Mutating a minibinder against a bacterial four-helix bundle protein

The target is a bacterial four-helix bundle protein, or possibly one domain of it: MDEKFKKSLIAQKSYEFALKVIRVLKLLDKDSANLILIRQLIRSVTSIGANIEEALGSNSKKEFIHNMNIAKKEARESLYWLRLLRDLNPKDMGKFEELLLEAEEIVRILTKIVKTSGNNQGLRTNNL

The starting binder is a 64-residue minibinder: MDFLRSDPEFAVSNIFVRLGVYGNEDATPEEILAPLREFLEENGVEDIEEYIAVGRRMLEELAR

Computed backbone of the complex, before any changes:
């Protein structure tokens, strides 16, 4: 079982994604707009994995779904900051292409986790 | 593990996250359900077939 836990795809993807983002952010010009957006993005992108870890440690359905929803919200927020930074830094635009695709993938995965975990519309009997 | 003793949908979803099911488009249901069963057995879960049925439904939903 231990080897299978080492293969938690979304936790690993989120951790590696945060590192990739931070590495790109270190290469950007440090004007005042970039500095503000970089700070916002670092907070949101690091929160994705942190909330996934909190969800995995939760002991209730309510807390599991809550933390996965927070992770999803932070992933969507990160995607928005990445788009702003890409568009404000045209000489670095190519550095953001892979990051945007990864952010979108993370959002899709987290959306599916939330959907199947709590069945937001009550999968079968959960809402009855 | 307290999550195993609650709602089967919660338990299976948590296990699927731990097993790397979400985002793994190459794995077949059989490749996923076997390690789910192993996880449940190793943790002493009773009524495993209820959890397997839940897991199968979730995998069908994900394939949509």
């Amino acid at each position: 079982m231990d080897e299978k836990f080492k293969k938690s795809l979304i936790a690993q993807k989120s951790y590696e994604f945060a590192l990739k983002v931070i590495r790109v952010l270190k290469l950007l010009d440090k004007d005042s707009a970039n500095l503000i957006l970089i700070r916002q993005l670092i907070r949101s992108v690091t929160s994705i994995g942190a909330n996934i870890e909190e969800a995995l440690g939760s002991n209730s359905k309510k807390e599991f779904i809550h933390n996965m929803n927070i992770a999803k919200k932070e992933a969507r927020e990160s995607l928005y900051w990445l788009r702003l930074l890409r568009d404000l830094n045209p000489k670095d635009m190519g550095k953001f292409e892979e990051l945007l695709l990864e952010a979108e993938e993370i959002v899709r995965i987290l959306t599916k986790i939330v959907k199947t975990s709590g069945n937001n519309q009550g999968l079968r009997t959960n809402n009855l | 593990m307290d999550f195993l003793r609650s709602d089967p949908e919660f338990a299976v979803s948590n296990i699927f996250v731990r097993l790397g099911v979400y985002g793994n488009e190459d794995a077949t249901p059989e490749e996923i359900l076997a390690p789910l069963r192993e996880f449940l057995e190793e943790n002493g879960v009773e009524d495993i077939e209820e959890y397997i049925a839940v897991g199968r439904r979730m995998l069908e939903e994900l394939a949509r």

At the outset, the binder's first helix lies against the target's Leu56, Phe64, Met68 and Ile113, while its third helix meets the target's Lys112, Lys115 and Thr116. All structures and changes in binding here are computed by a model, not measured. Each candidate is made by mutating the template, the best binder so far, and is compared with it.

1. Q: What happens with aspartate in place of Ser13 and tyrosine in place of Arg18? A: Computed binding goes down sharply, and the candidate cannot be placed reliably. In the template, Ser13 touches the target's Phe64 and hydrogen-bonds to its Thr116 backbone and Ser117, while Arg18 bonds to its Leu56 backbone. Burying a charge beside an aromatic ring may be costly, as may losing arginine's bond.

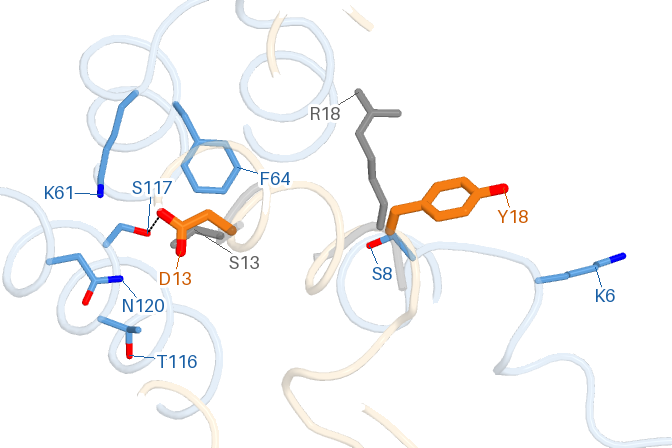
Aspartate in place of Ser13 and tyrosine in place of Arg18, with old side chains gray, new ones orange, and target residues, including Ser8, Phe64 and Ser117, blue. In every panel, a dashed line is a polar contact in that particular model; some don't hold up in repeat predictions, and the text doesn't count them.

2. Q: What about phenylalanine in place of both Val17 and Tyr22? A: The pair is expected to hurt, and its binding geometry is uncertain. Val17 fits against the target's Leu56, Met68 and Ile113, where a ring may be too large. Tyr22, in a loop, hydrogen-bonds to the target's Thr116, and phenylalanine lacks the hydroxyl for that.

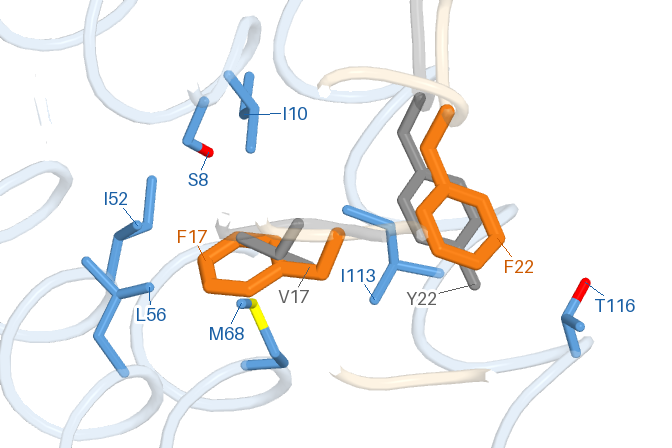
Phenylalanine in place of Val17 and Tyr22, with the target's Leu56, Met68, Ile113 and Thr116.

3. Q: How do aspartate in place of Glu9 and tyrosine in place of Val17 fare? A: This candidate scores far below the template, with no dependable structure for the complex. Glu9 has no lasting target contact to lose, so suspicion falls on position 17, where a second aromatic replacement again suggests limited room.

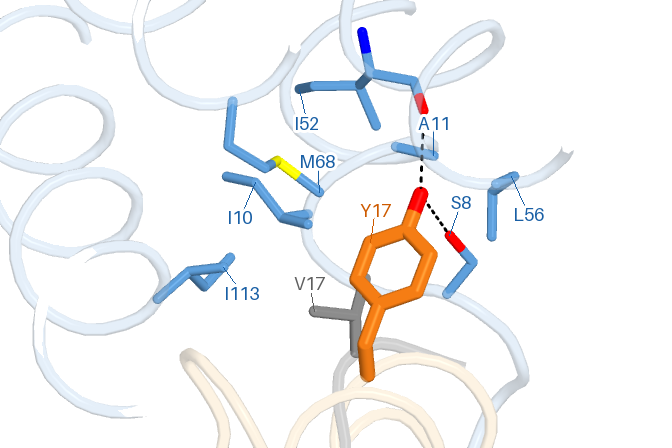
Tyrosine in place of Val17, with the target's Leu56, Met68 and Ile113.

4. Q: What follows from tyrosine in place of Arg18 and phenylalanine in place of Gly20? A: They are predicted to destabilize the complex greatly, leaving its arrangement unclear. Arginine's bond to the target's Leu56 backbone is given up. Gly20 only grazes the target's Ser8 and Leu9, but its loop may need glycine's flexibility or small size.

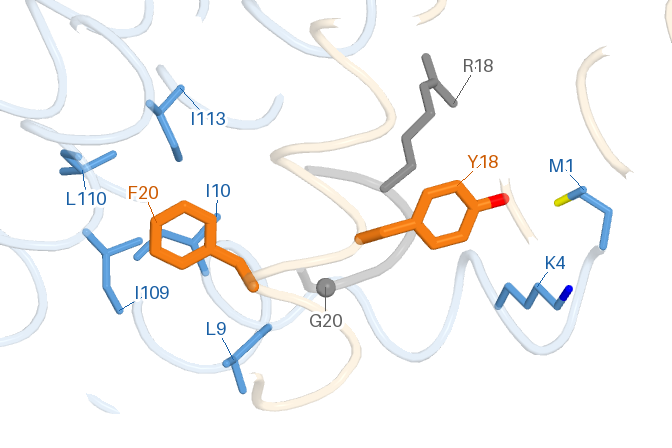
Phenylalanine in place of Gly20 and tyrosine in place of Arg18, overlaid on the template's pose, with the target's Leu9, Ile10 and Ile113.

5. Q: What do lysine in place of Asn14 and valine in place of Glu42 do? A: Computed binding is about unchanged, and the template stays. Lys14 keeps asparagine's contact with the target's Phe64, adds packing with its Leu56, and hydrogen-bonds to its Leu56 and Ser58 backbones. The cost of drawing lysine out of water may cancel these gains. Position 42 has no steady target partner either way.

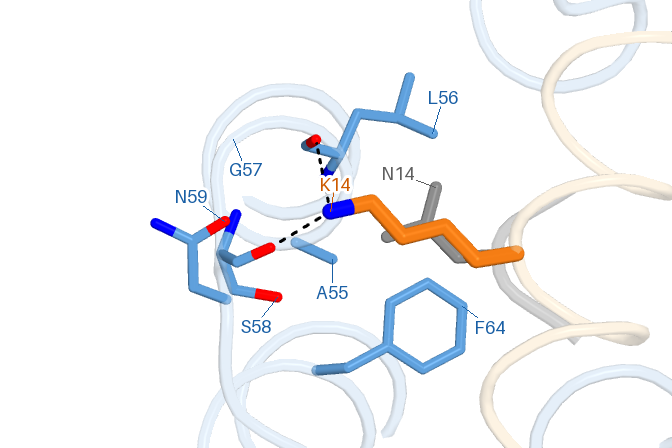
Lysine in place of Asn14, with the target's Leu56, Ser58 and Phe64.

6. Q: What about alanine in place of Ser13 and arginine in place of Glu38? A: Computed binding goes up, and both mutations enter the template. Ala13 loses serine's hydrogen bonds but still rests against the target's Phe64 and Ser117. A small, nonpolar, helix-favoring residue plausibly suits this spot. Position 38 just brushes the target's Met1 before and after, though it may also contribute.

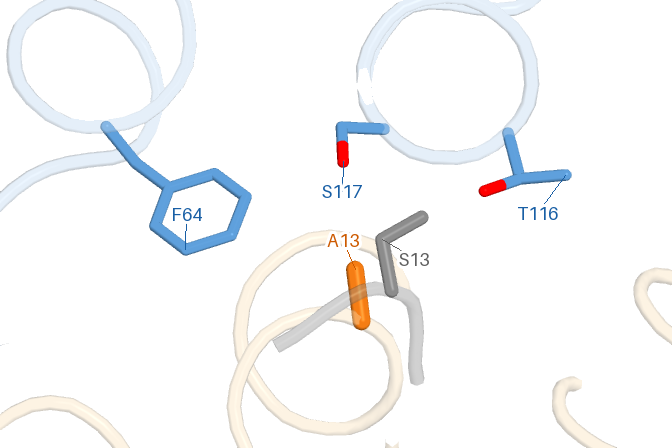
Alanine in place of Ser13, with the target's Phe64, Thr116 and Ser117.

7. Q: What happens with glutamine in place of both Glu9 and Met58, plus valine in place of Pro35? A: The candidate scores above the template and replaces it. Position 9 shifts its light contacts from around the target's Lys61 toward its Thr116 and Ser117. Val35 and Gln58 keep their predecessors' packing with the target's Phe5 and Thr116, respectively, and the binder's Asp26 now meets the target's Lys4. No single mutation can be credited.

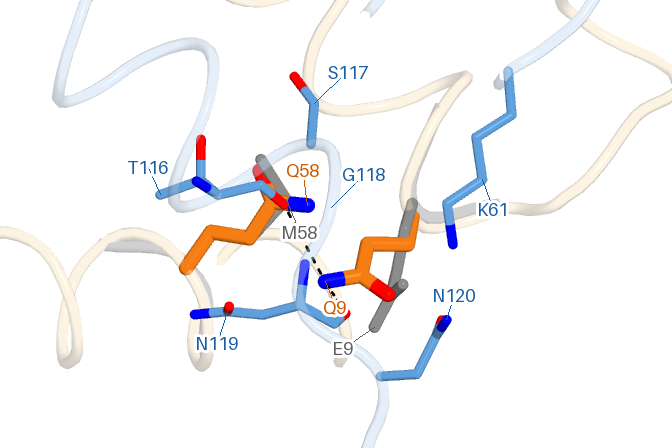
Glutamine in place of Glu9 and Met58, with the target's Lys61, Thr116 and Ser117.

8. Q: How do asparagine in place of Asp7 and glutamine in place of Glu31 fare? A: They score about level with the template and are not kept. The neutral amides give up salt bridges to the target's Lys61 and Lys4, respectively, while the backbone of the binder's Val17 gains a hydrogen bond to the target's Ser8. That bond may compensate, or the bridges may be worth little in water.

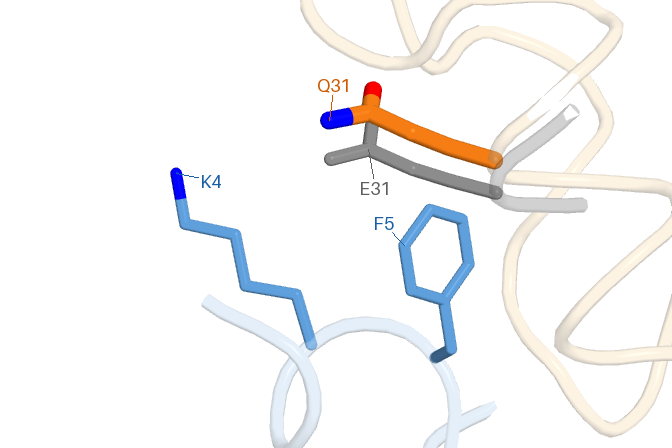
Glutamine in place of Glu31, with the target's Lys4 and Phe5.

9. Q: What follows from tryptophan in place of Asn24 and leucine in place of Arg57? A: They are expected to hurt badly. Trp24 loses asparagine's hydrogen bond to the target's Lys4 backbone, and Leu57 loses contact with its Gln121. Despite some new packing elsewhere, the binder's Asp26 and Glu31 stop packing against that lysine, and its Asp7 salt bridge breaks. The bulky ring may unsettle the loop.

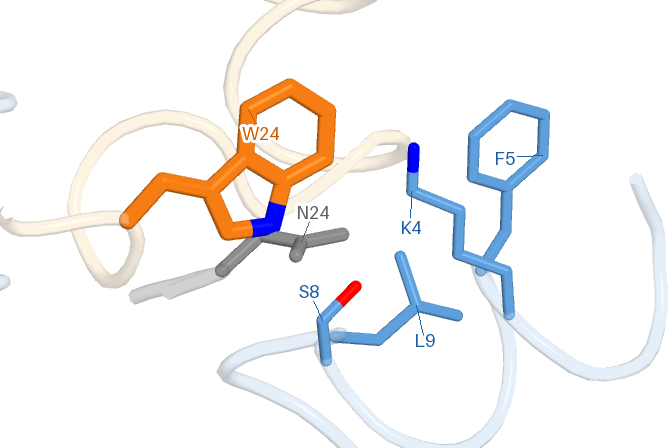
Tryptophan in place of Asn24, with the target's Lys4, Phe5 and Ser8.

10. Q: What about threonine in place of Gln9, methionine in place of Arg18 and glutamate in place of Tyr22? A: Computed binding goes down steeply, and no trustworthy placement emerges. Gln9 has only glancing contacts to lose. Methionine, however, cannot reproduce arginine's bond to the target's Leu56 backbone, and glutamate is probably a poor substitute for a ring lying against the target's Lys112 and Ile113.

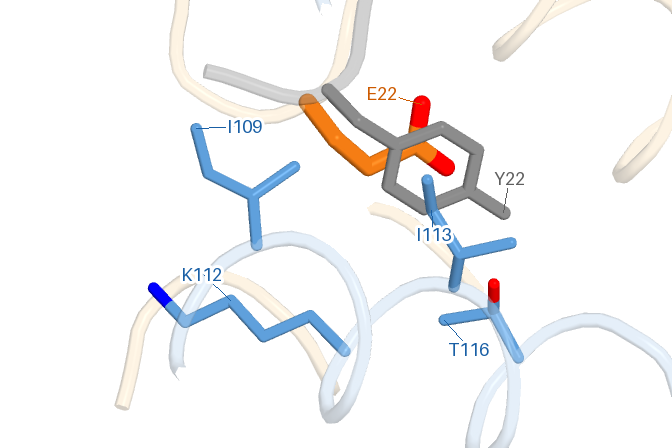
Glutamate in place of Tyr22, with the target's Lys112, Ile113 and Thr116.

11. Q: What do tyrosine in place of Asp2, histidine in place of Phe3 and lysine in place of Ala27 do? A: They are predicted to destabilize the complex strongly. Positions 2 and 3 lose touch with the loop around the target's Asn59. Lys27 retains contact with the target's Phe5 and bonds to its Lys4 backbone, but the binder's Asn24, Asp26 and Glu31 each lose a contact there. The lysine may be displacing its neighbors.

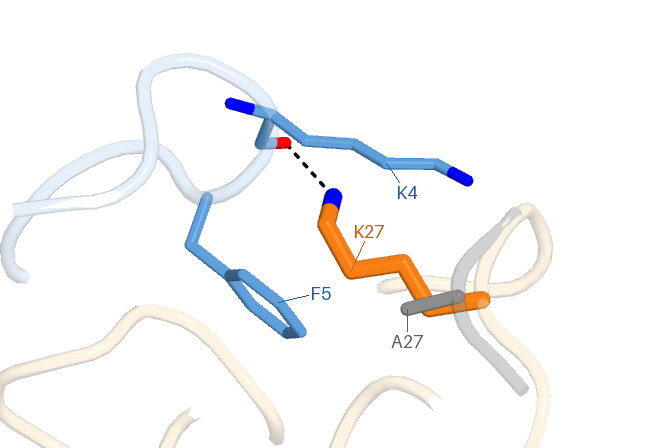
Lysine in place of Ala27, with the target's Lys4 and Phe5.

12. Q: What happens with tyrosine in place of Ala13, arginine in place of Leu19 and histidine in place of Asn24? A: The candidate scores far below the template. Tyr13 reaches the target's Phe64 and bonds to its Ile113 backbone, His24 preserves the bond to its Lys4, and position 19 remains peripheral. Yet the binder's Val17 leaves the target's Met68, and the binder's Asp7 loses its salt bridge, suggesting that added bulk shifts the first helix.

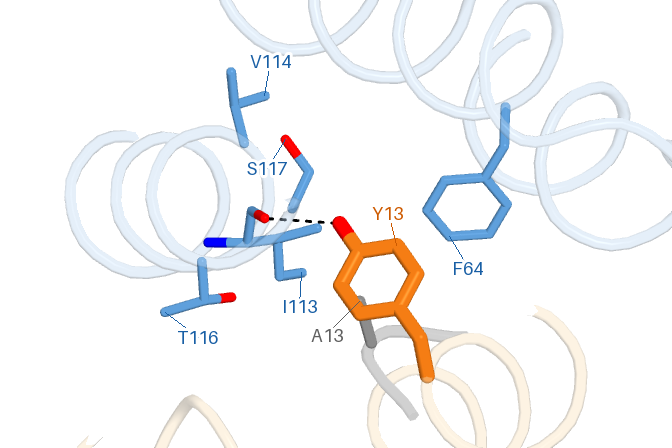
Tyrosine in place of Ala13, with the target's Phe64, Ile113 and Ser117.

13. Q: How do glutamine in place of Arg57 and tyrosine in place of Gln58 fare? A: Computed binding holds roughly steady, so neither is adopted. Tyr58 still leans on the target's Thr116 and adds a hydrogen bond to its backbone, while Gln57 lets go of the target's Gln121. The changes may offset each other or simply matter little.

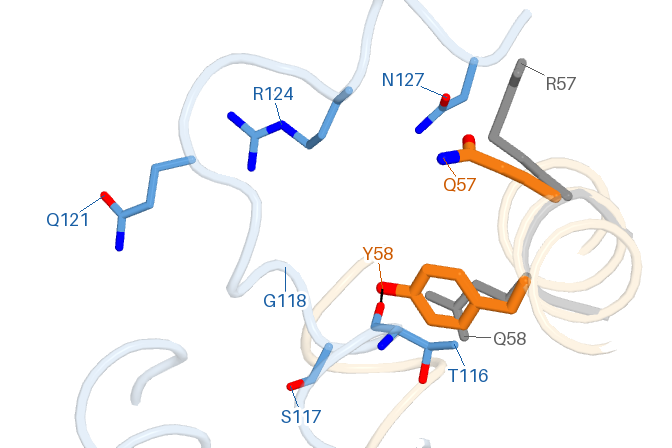
Tyrosine in place of Gln58 and glutamine in place of Arg57, with the target's Thr116 and Gln121.

14. Q: What about glutamine in place of Arg18 and tyrosine in place of Leu19? A: Computed binding goes down. Gln18 keeps the backbone-to-backbone bond with the target's Ser8 but loses the bond to its Leu56, perhaps for lack of reach. Tyr19 trades faint contacts with the target's Phe5 and Lys6 for packing against its Met1. Either mutation could be responsible.

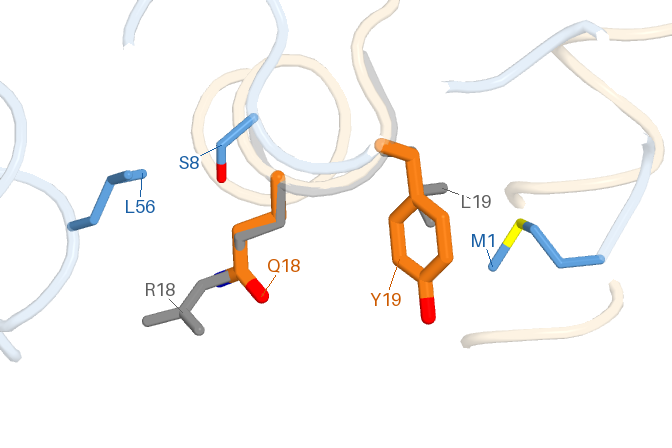
Glutamine in place of Arg18 and tyrosine in place of Leu19, with the target's Met1, Ser8 and Leu56.

15. Q: What follows from leucine in place of Asn24 and lysine in place of Arg64? A: The pair is expected to hurt. Leu24 lies against the target's Lys4 and Phe5 without asparagine's hydrogen bond, and the binder's Asp26 and Glu31 lose their packing there. Lys64 avoids arginine's close approach to the target's like-charged Lys115, but any relief appears to be outweighed.

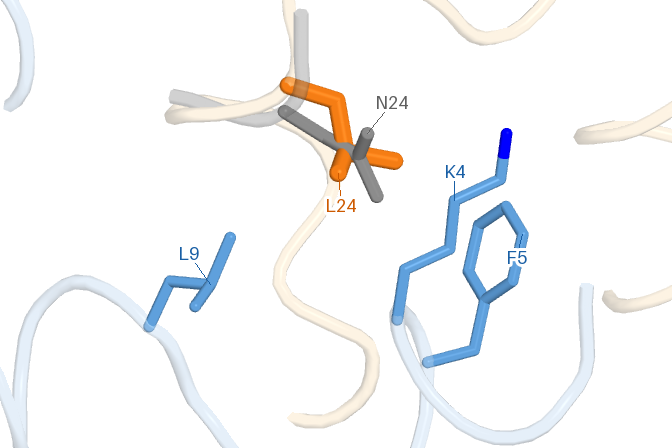
Leucine in place of Asn24, with the target's Lys4, Phe5 and Leu9.

16. Q: What do glutamate in place of Arg18 and lysine in place of Glu31 do? A: These charge reversals are predicted to destabilize the complex severely, and its structure is left in doubt. Glutamate's side chain cannot donate a hydrogen bond to the target's Leu56 backbone. Lys31 may also repel the target's Lys4, formerly a salt-bridge partner.

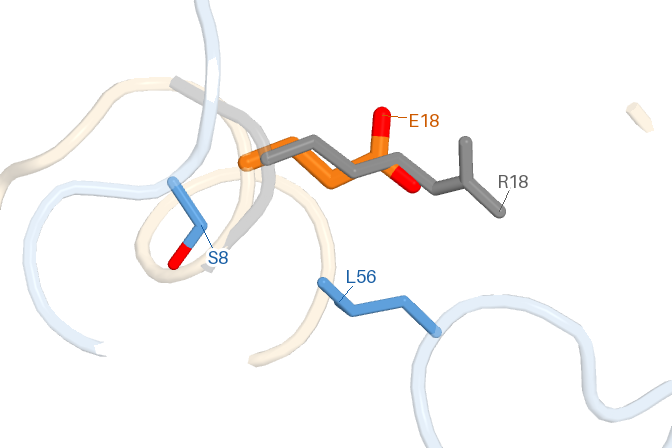
Glutamate in place of Arg18, with the target's Ser8 and Leu56.

17. Q: What happens with phenylalanine in place of Arg57 and isoleucine in place of Gln58? A: They are predicted to stabilize the complex, and both are carried forward. Phe57 gives up contact with the target's Gln121, while Ile58 maintains the packing against its Thr116. Isoleucine may fit threonine's methyl group better, but the contacts alone do not explain the gain.

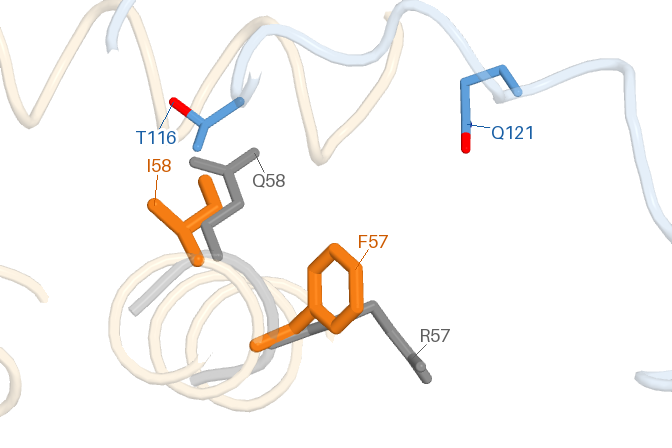
Isoleucine in place of Gln58 and phenylalanine in place of Arg57, with the target's Thr116 and Gln121.

18. Q: How do tyrosine in place of Arg38 and glutamine in place of Leu62 fare? A: Computed binding goes down a long way. Tyr38 loses the salt bridge that arginine makes in this template with the target's Asp2, which now lies near the binder's like-charged Glu31. Leu62 nestles against the target's Lys112 and Thr116, whereas polar Gln62 merely skims the lysine. Both charge balance and packing may suffer.

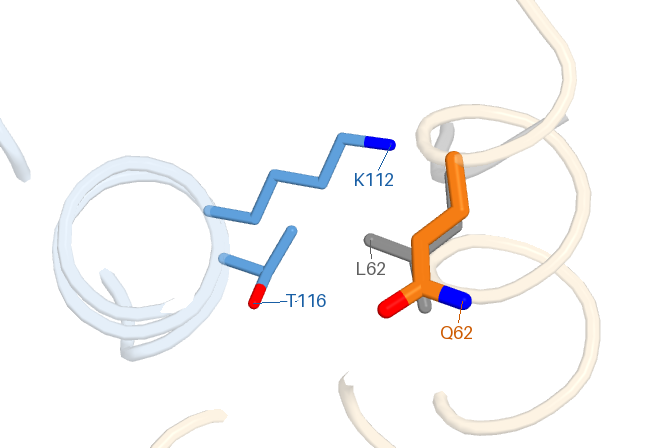
Glutamine in place of Leu62, with the target's Lys112 and Thr116.

19. Q: What about tyrosine in place of Phe10 and arginine in place of Phe57? A: The mutations are expected to help, and the candidate becomes the template. Tyr10 keeps the ring's contacts with the target's Ser60, Lys61 and Phe64, though not its Asn59, and the restored Arg57 lightly touches the target's Leu123. A hydroxyl may suit the partly polar surroundings of position 10, but no new hydrogen bond accounts for the result.

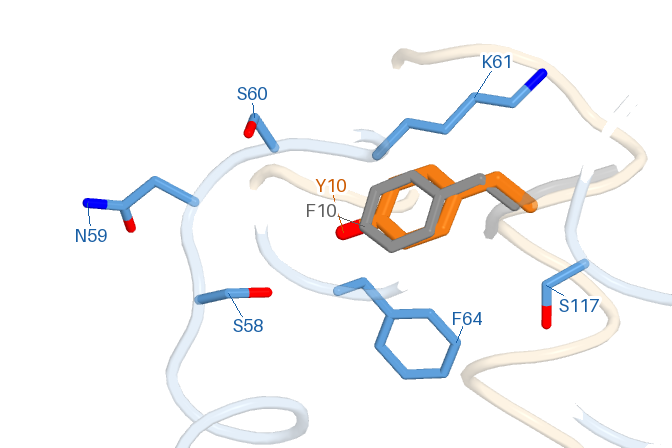
Tyrosine in place of Phe10, with the target's Asn59, Ser60, Lys61 and Phe64.

Candidate 19 is the best overall, with computed binding far above that of the start. It carries glutamine in place of Glu9, tyrosine in place of Phe10, alanine in place of Ser13, valine in place of Pro35, arginine in place of Glu38 and isoleucine in place of Met58.

Its sequence is: MDFLRSDPQYAVANIFVRLGVYGNEDATPEEILAVLRRFLEENGVEDIEEYIAVGRRILEELAR

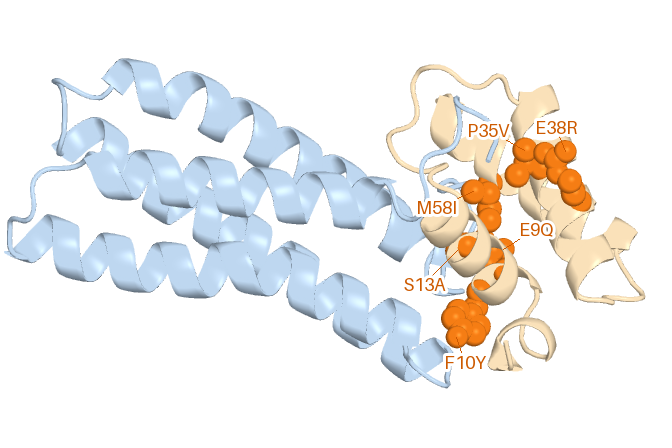
The whole final complex, with the target pale blue, the binder pale orange and side chains that differ from the start as orange spheres.

Because every candidate combines mutations, what this target wants at each position is an inference. On the binder's first helix, the predictions favor an aromatic ring at 10 against the target's Phe64, a small residue such as alanine at 13, and compact valine at 17 against the target's Leu56, Met68 and Ile113. They also favor arginine at 18 as a long hydrogen-bond donor, since every candidate replacing it scores lower.

In the following loop, the predictions favor the binder's Tyr22 and Asn24, bonded to the target's Thr116 and Lys4 backbone, respectively. Farther along, they favor a positive charge at 38 and aliphatic side chains at 58 and 62, facing the target's Thr116 and Lys112. The changes to avoid in the binder are bulk at 13, 17 or 20, acids at 13, 18 or 22, and larger or hydrophobic replacements at 24, even when these add contacts of their own.